Substitutions in a minibinder against an AraC-type domain

The target was an AraC-type arabinose-binding/dimerisation domain-containing protein from Alphaproteobacteria.

Target sequence: MSNALRIVRGRFGRVALLDMDRPLVRHAHPHCHVLLKVEGADTQFSVRDRLVPLTDESAVLINAWEPHAYAHDQARPKTVILALYIEPQWLGHFRSNWVASHAPDFFDTNVGSITPDNMVQLVTRPAT

Starting binder sequence: MKRILTIRNGKHTLRIIVYDVETPDGHRVIIIEMYSVSDGESEKSTIEIDVDDDREAERIAEE

Modelled complex:
């Protein structure tokens, strides 16, 4: 179960803004998706029964058909999550013999490294 | 807030940039810019979410 605040469709899939205060049961689906924390407590997902952190510096990457569950510690405050659901056809248009719906390995890891805000600002500042 | 995520699979790069802005009306809008780059070809897709547009969020929260 998800408590979607907004769902917006785009050219290559959809994005859901989720207000998630409870764990979700294990499930799988044909879309791959990228999960990013917008605000709130650090949290985690279980992907193939392994815990993957969702923090300001860590995204969760889920391949098509990978079983996953939202593994929120209910003792922590709620977390606002941005979930990107990416269409297999969009992923496949750069690989002529690849069928994304049958190739559940686009991500080679379930963890994405996010550039912190302070590192972005330091690179763009002329002096401190 | 700004988040930059770069994902590689061979020569295919997916770059996702997420940030927020404030509209003149005082609404928070989240901007998602997705770049898909492979072998000198690139595509960009942008999605905007108005966090303060309460039409759908209020109904979902009530359930």
């Amino acid at each position: 179960m998800s408590n979607a605040l907004r769902i917006v469709r785009g050219r290559f899939g959809r994005v859901a803004l989720l207000d998630m205060d409870r764990p979700l049961v294990r499930h799988a689906h044909p879309h791959c998706h990228v999960l990013l924390k917008v605000e709130g407590a650090d949290t985690q997902f279980s992907v193939r029964d392994r815990l993957v952190p969702l923090t300001d510096e860590s995204a969760v990457l889920i391949n098509a058909w990978e079983p996953h569950a939202y593994a929120h510690d209910q003792a922590r405050p709620k977390t606002v999550i941005l979930a990107l659901y990416i269409e297999p056809q969009w992923l496949g248009h750069f690989r002529s013999n690849w069928v994304a719906s049958h190739a559940p390995d686009f991500f080679d890891t379930n963890v994405g490294s996010i550039t912190p805000d302070n590192m972005v600002q330091l690179v763009t500042r002329p002096a401190t | 807030m700004k988040r930059i995520l770069t994902i590689r699979n061979g020569k295919h790069t997916l770059r996702i940039i997420v940030y927020d802005v404030e509209t003149p009306d005082g609404h928070r809008v989240i901007i998602i810019e997705m770049y898909s780059v492979s072998d000198g070809e690139s595509e960009k897709s942008t999605i905007e979410i108005d966090v303060d547009d309460d039409r759908e969020a209020e109904r979902i929260a009530e359930e």

All structures and effects described here were computed rather than measured, by comparing predicted interfaces.

The first variant was E43->I, in the binder's fourth strand, where the glutamate lay against target H93 and F94 and hydrogen-bonded to H93. It was predicted to be advantageous and became the current lead. The isoleucine gave up that bond but packed against target W90 and H93, while binder S45 gained a hydrogen bond to W90. This aromatic patch probably suited a branched hydrocarbon better than a charged side chain.

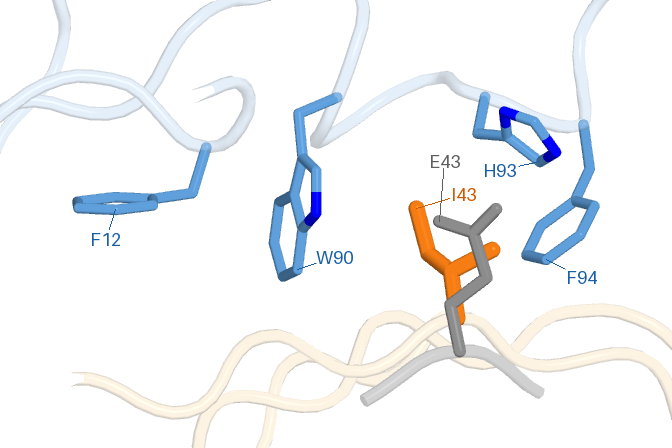
Binder E43->I beside target F12, W90, H93 and F94, with the old side chain gray, the new one orange and target residues blue. In every panel, a dashed line is a polar contact in that particular model; the text goes by what most predictions agree on, which may be fewer bonds.

Next came S45->D/I49->V/A61->P. In the fourth strand, S45 touched target F12 and W90, and I49 touched R6 and L17; the loop residue A61 made a backbone hydrogen bond with target R9. The set was predicted to be tolerated, without displacing the current lead. The aspartate formed a salt bridge with target R11 and the valine rested on R6, V8 and V15, but the hydrogen bonds to W90 and R9 disappeared. Gains and losses may have cancelled.

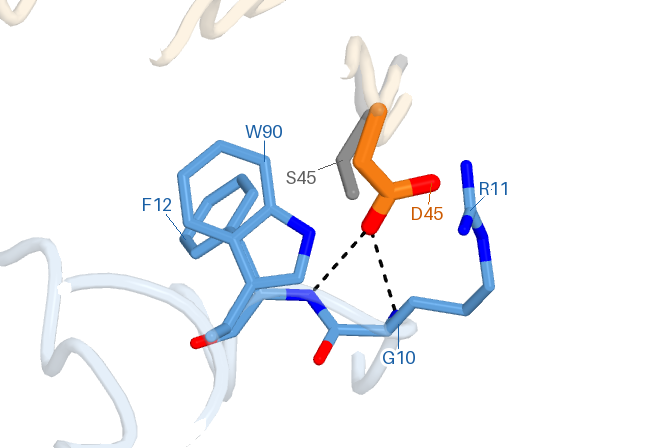
Binder S45->D with target G10, R11, F12 and W90.

V37->L lengthened a third-strand residue that only grazed target F94. It was expected neither to help nor to hurt, and was not kept. The leucine found no lasting contact, suggesting that this side chain lay outside the interface.

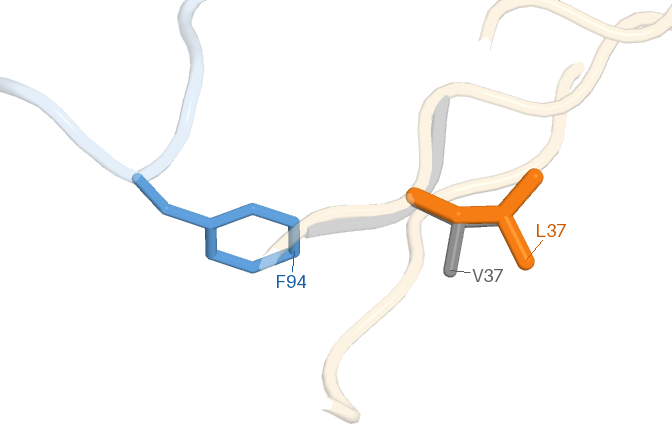
Binder V37->L near target F94.

L14->Y/V37->F/D50->E altered the second-strand L14, which nestled against target W90, L91 and F106, along with the peripheral V37 and D50, whose backbone bonded to target R6. It was predicted to diminish binding severely and was discarded. The binder shifted, the tyrosine traded target W90 for W98, the glutamate lost the bond to R6, and binder S45 let go of F12 and W90. The phenylalanine made no stable contact. A bulky, polar-tipped ring may have fitted poorly at position 14, though the other substitutions could have contributed.

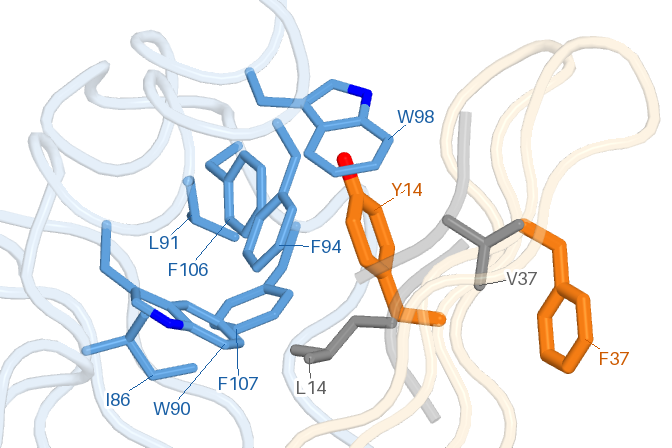
Binder L14->Y and V37->F with target I86, W90, L91, F94, W98, F106 and F107.

In I7->V/D53->S/E63->A, the first-strand I7 had been packed against target L61 and F107, the loop residue D53 bonded to R6 through its backbone, and the terminal E63 brushed R11. Predicted binding was essentially unchanged, so the current lead stayed. The valine touched target F106 and F107, and the alanine only skimmed Y85. The serine preserved the bond to R6, as one would expect of an interaction made by the main chain.

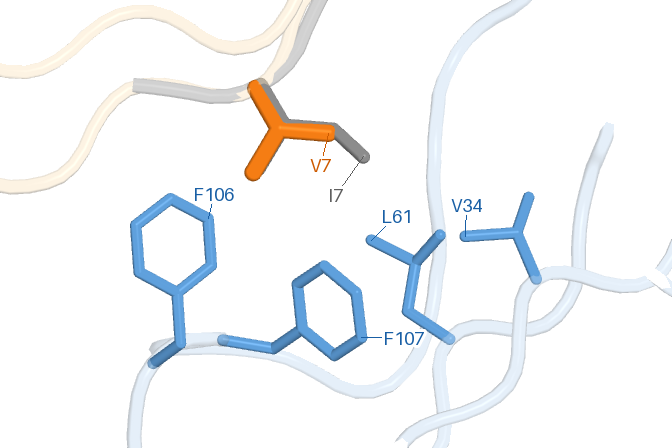
Binder I7->V among target V34, L61, F106 and F107.

K2->R/S36->L/E63->P followed. K2, in the first strand, lay against target D117; S36, in the third, touched W90 and bonded to the backbone of L91; E63 had little contact. This variant was expected to enhance affinity and became the current lead. The pose moved, with the arginine making a backbone bond to target D117 and the leucine packing against W90, L91 and F94. The proline settled among target L18, M20, L24 and F45, its backbone bonding to H27 and H68. Covering these hydrophobic patches plausibly drove the gain, but no substitution was tested alone.

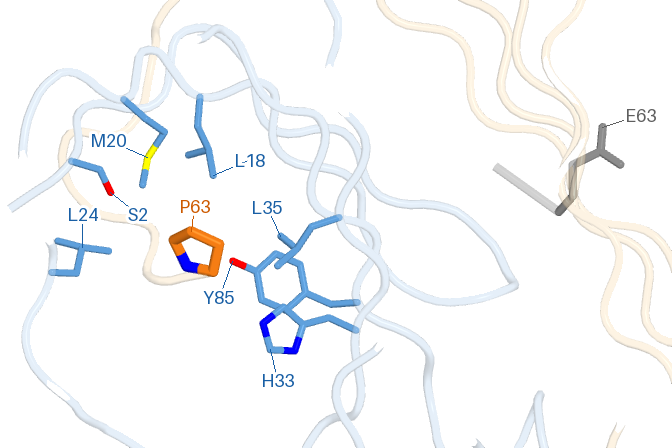
Binder E63->P with target S2, L18, M20, L24, H33, L35 and Y85, the earlier binder superimposed on the new pose.

The variant L14->F/I47->A/A61->F revisited L14, still against target W90, L91 and F106. I47, in the fourth strand, covered target V8, R9, G10, F12, R14 and V15, whereas A61 merely skirted L18 and Y85. The combination underperformed in silico and was dropped. Of the isoleucine's partners, the alanine retained only F12. Binder F14 moved to target I86 and F107, and F61 made almost no contact. Lost packing at position 47 was a likely cause, although a ring at position 14 had again parted from W90.

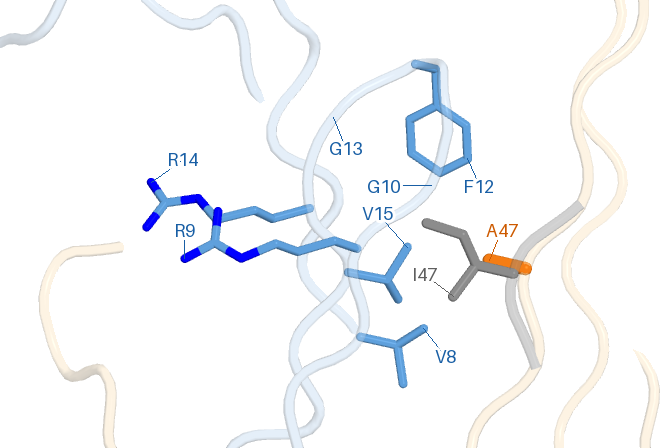
Binder I47->A with target V8, R9, G10, F12, G13, R14 and V15.

I7->V/V21->F/E56->P shortened the isoleucine resting on target L61 and F107 and changed a second-strand and a loop residue, neither with a regular target partner. It was predicted to be tolerated but was not carried forward. The valine held L61 and F107, and the other new residues stayed clear of the target, which probably explained the lack of effect.

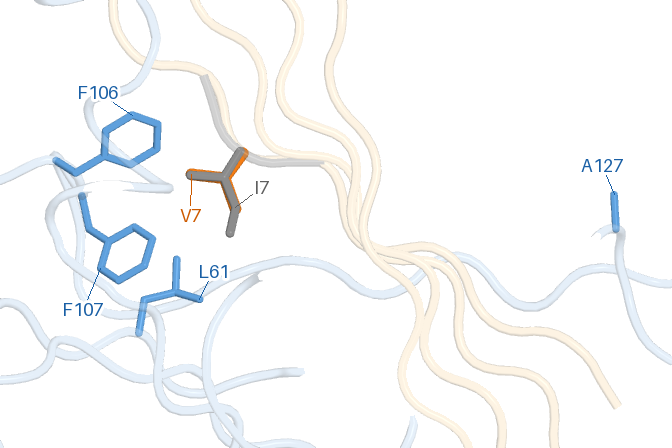
Binder I7->V beside target L61, F106, F107 and A127.

R28->L/S38->G/E62->A involved the third-strand R28, salt-bridged to target E39, and S38, which touched F94, plus the tail residue E62, whose backbone bonded to target H29 and Y85. In silico it drew level with the current lead, which was retained. The salt bridge vanished and the glycine scarcely reached F94, while the alanine packed on target H27 and made backbone bonds to H27 and H29. Either the bridge mattered little or the tail's new contacts compensated.

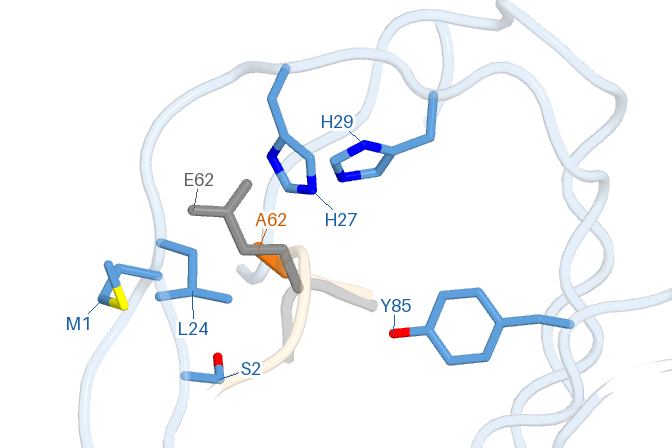
Binder E62->A with target M1, S2, L24, H27, H29 and Y85.

With I7->L/D50->Q/E58->D, the starting points were I7 on target L61 and F107, D50 now only brushing R6, and the fifth-strand E58, which touched target I7 and formed a salt bridge with R9. No real change in affinity was expected, and the set was left behind. The leucine kept the same partners and the glutamine's backbone bonded to R6. The aspartate lost its contacts, perhaps being too short, with no evident net cost.

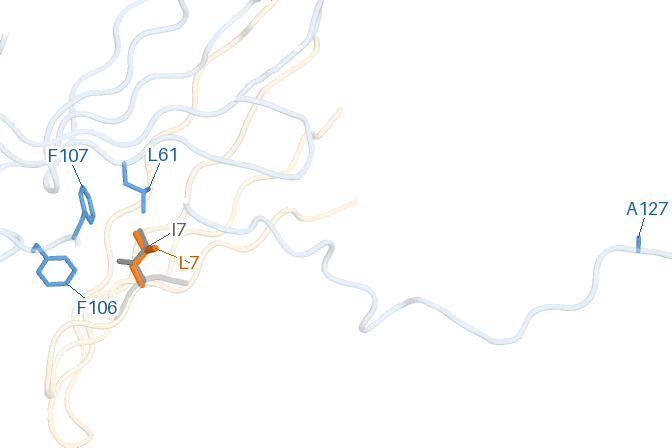
Binder I7->L beside target L61, F106, F107 and A127.

E41->L/D54->N/A57->S changed a fourth-strand glutamate lying against target F94 and loop residues on the fringes of R6 (binder D54) and of A4 and L5 (binder A57). The result was predicted to be neutral, and the current lead stood. The leucine also lay against F94, and the loop contacts stayed faint. Position 41 may have been too exposed to reward a hydrophobic side chain.

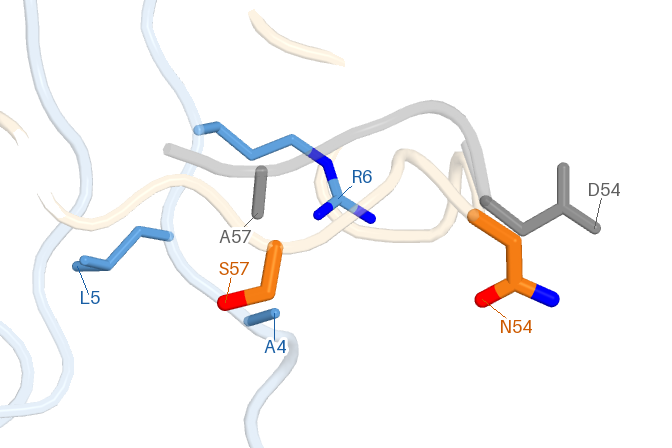
Binder A57->S and D54->N near target A4, L5 and R6.

R3->K replaced a first-strand arginine that leaned on target I114. It was predicted to be tolerated and was not adopted here. The lysine kept I114, formed a salt bridge with target D56 and bonded to the backbone of K37. Those additions brought no clear benefit, possibly because polar interactions at a surface compete with water.

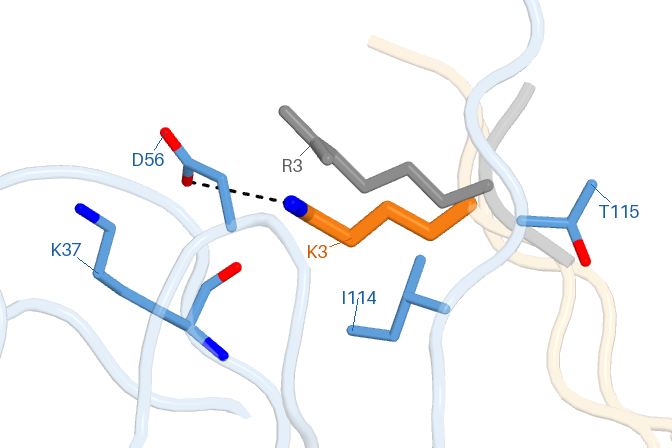
Binder R3->K with target K37, D56, I114 and T115.

In R8->M/I30->L/E41->D, the first-strand R8 had no consistent partner, the third-strand I30 loosely approached target L17, V38 and L82, and E41 touched F94. The variant matched the current lead in silico without replacing it. The methionine grazed target D108, the leucine packed against V38, and the aspartate stayed on F94. Position 41 thus seemed to accept acidic and hydrophobic residues alike.

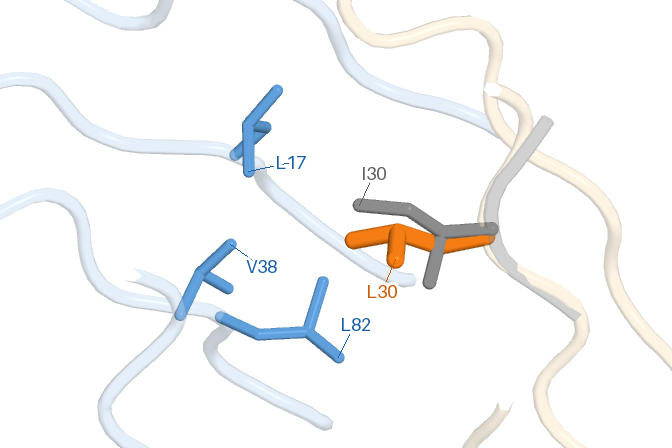
Binder I30->L with target L17, V38 and L82.

I7->V then appeared alone, trimming the side chain that sat on target L61 and F107. It was predicted to leave binding about the same and was not kept. The valine reached both residues, so this patch apparently accepted aliphatic side chains of somewhat different sizes.

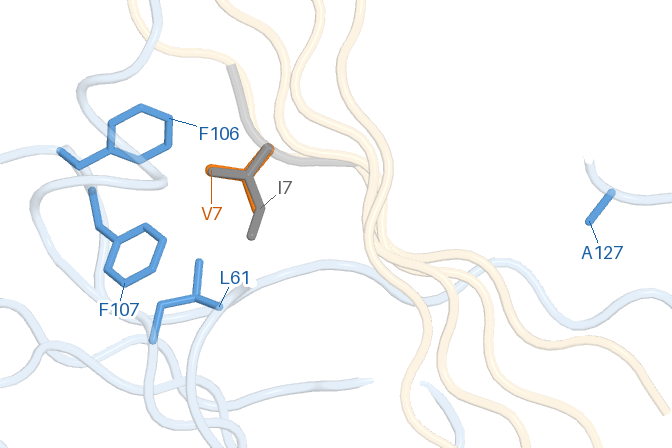
Binder I7->V, as a single substitution, beside target L61, F106, F107 and A127.

R3->K/M34->A/E62->D combined changes to R3, on target I114, to the third-strand M34, amid target F12, L84, I86 and W90, and to E62, backbone-bonded to H29 and Y85. It was predicted to boost binding and became the current lead. The lysine again engaged target K37 and D56, while the alanine kept only F12 and W90. The aspartate hydrogen-bonded to target M1 and S2, packed against M1, L24 and H27, and made backbone bonds to H27 and H29. Since R3->K alone had been neutral, a better-anchored tail was a plausible explanation, though the smaller residue at position 34, or the combination, could have been responsible.

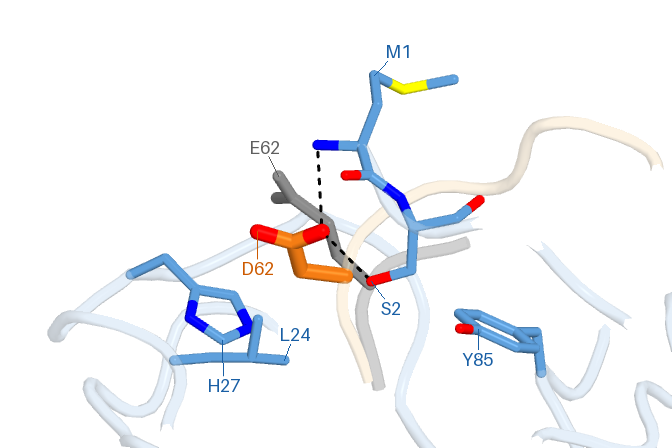
Binder E62->D with target M1, S2, L24, H27 and Y85.

K44->T altered a fourth-strand lysine with no persistent target contact. It was expected to make little difference and was not retained. The threonine came only marginally near target W90, probably because this position faced away from the interface.

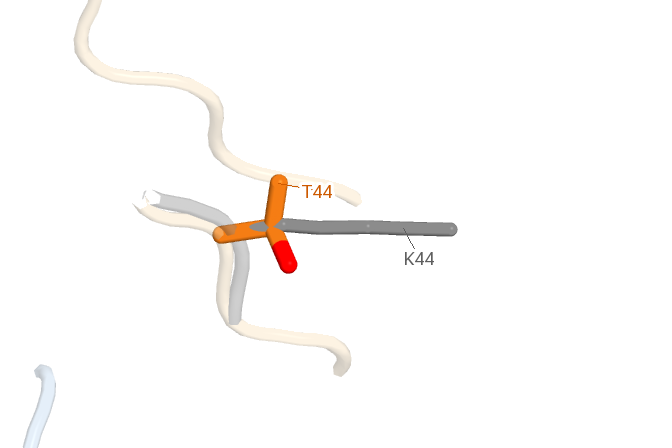
Binder K44->T, with no target residue close enough to be drawn.

The best design overall carried K2->R/R3->K/M34->A/S36->L/E43->I/E62->D/E63->P. It far outperformed the starting binder in silico, and its interface was predicted with confidence.

Final binder sequence: MRKILTIRNGKHTLRIIVYDVETPDGHRVIIIEAYLVSDGESIKSTIEIDVDDDREAERIADP

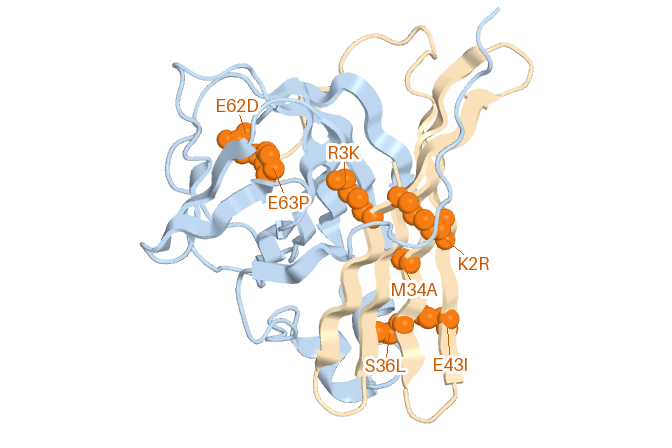
The whole final complex, with the target pale blue, the binder pale orange and side chains that differ from the start shown as orange spheres.

For this target, the predictions favor aliphatic side chains against the surface formed by its W90, L91, H93, F94 and F106. Isoleucine at binder position 43 had the most direct support, with leucines at 14 and 36 alongside it and alanine sufficient at 34. Binder I47 covered target V8, F12 and V15, and position 7 accepted isoleucine, valine or leucine against target L61 and F107. Binder L5, I16, V18 and I32 added hydrophobic packing but were never varied.

The predictions also favor a well-seated tail, with aspartate at binder position 62 bonding to target M1 and S2, and proline at 63 against L18, M20 and L24, although each arrived with other substitutions. Aromatic rings at binder position 14 and alanine at 47 are best avoided, bearing in mind that they too were seen only in combinations. Adding a salt bridge at position 3, or changing the peripheral positions 37 and 44, offered no predicted gain on its own.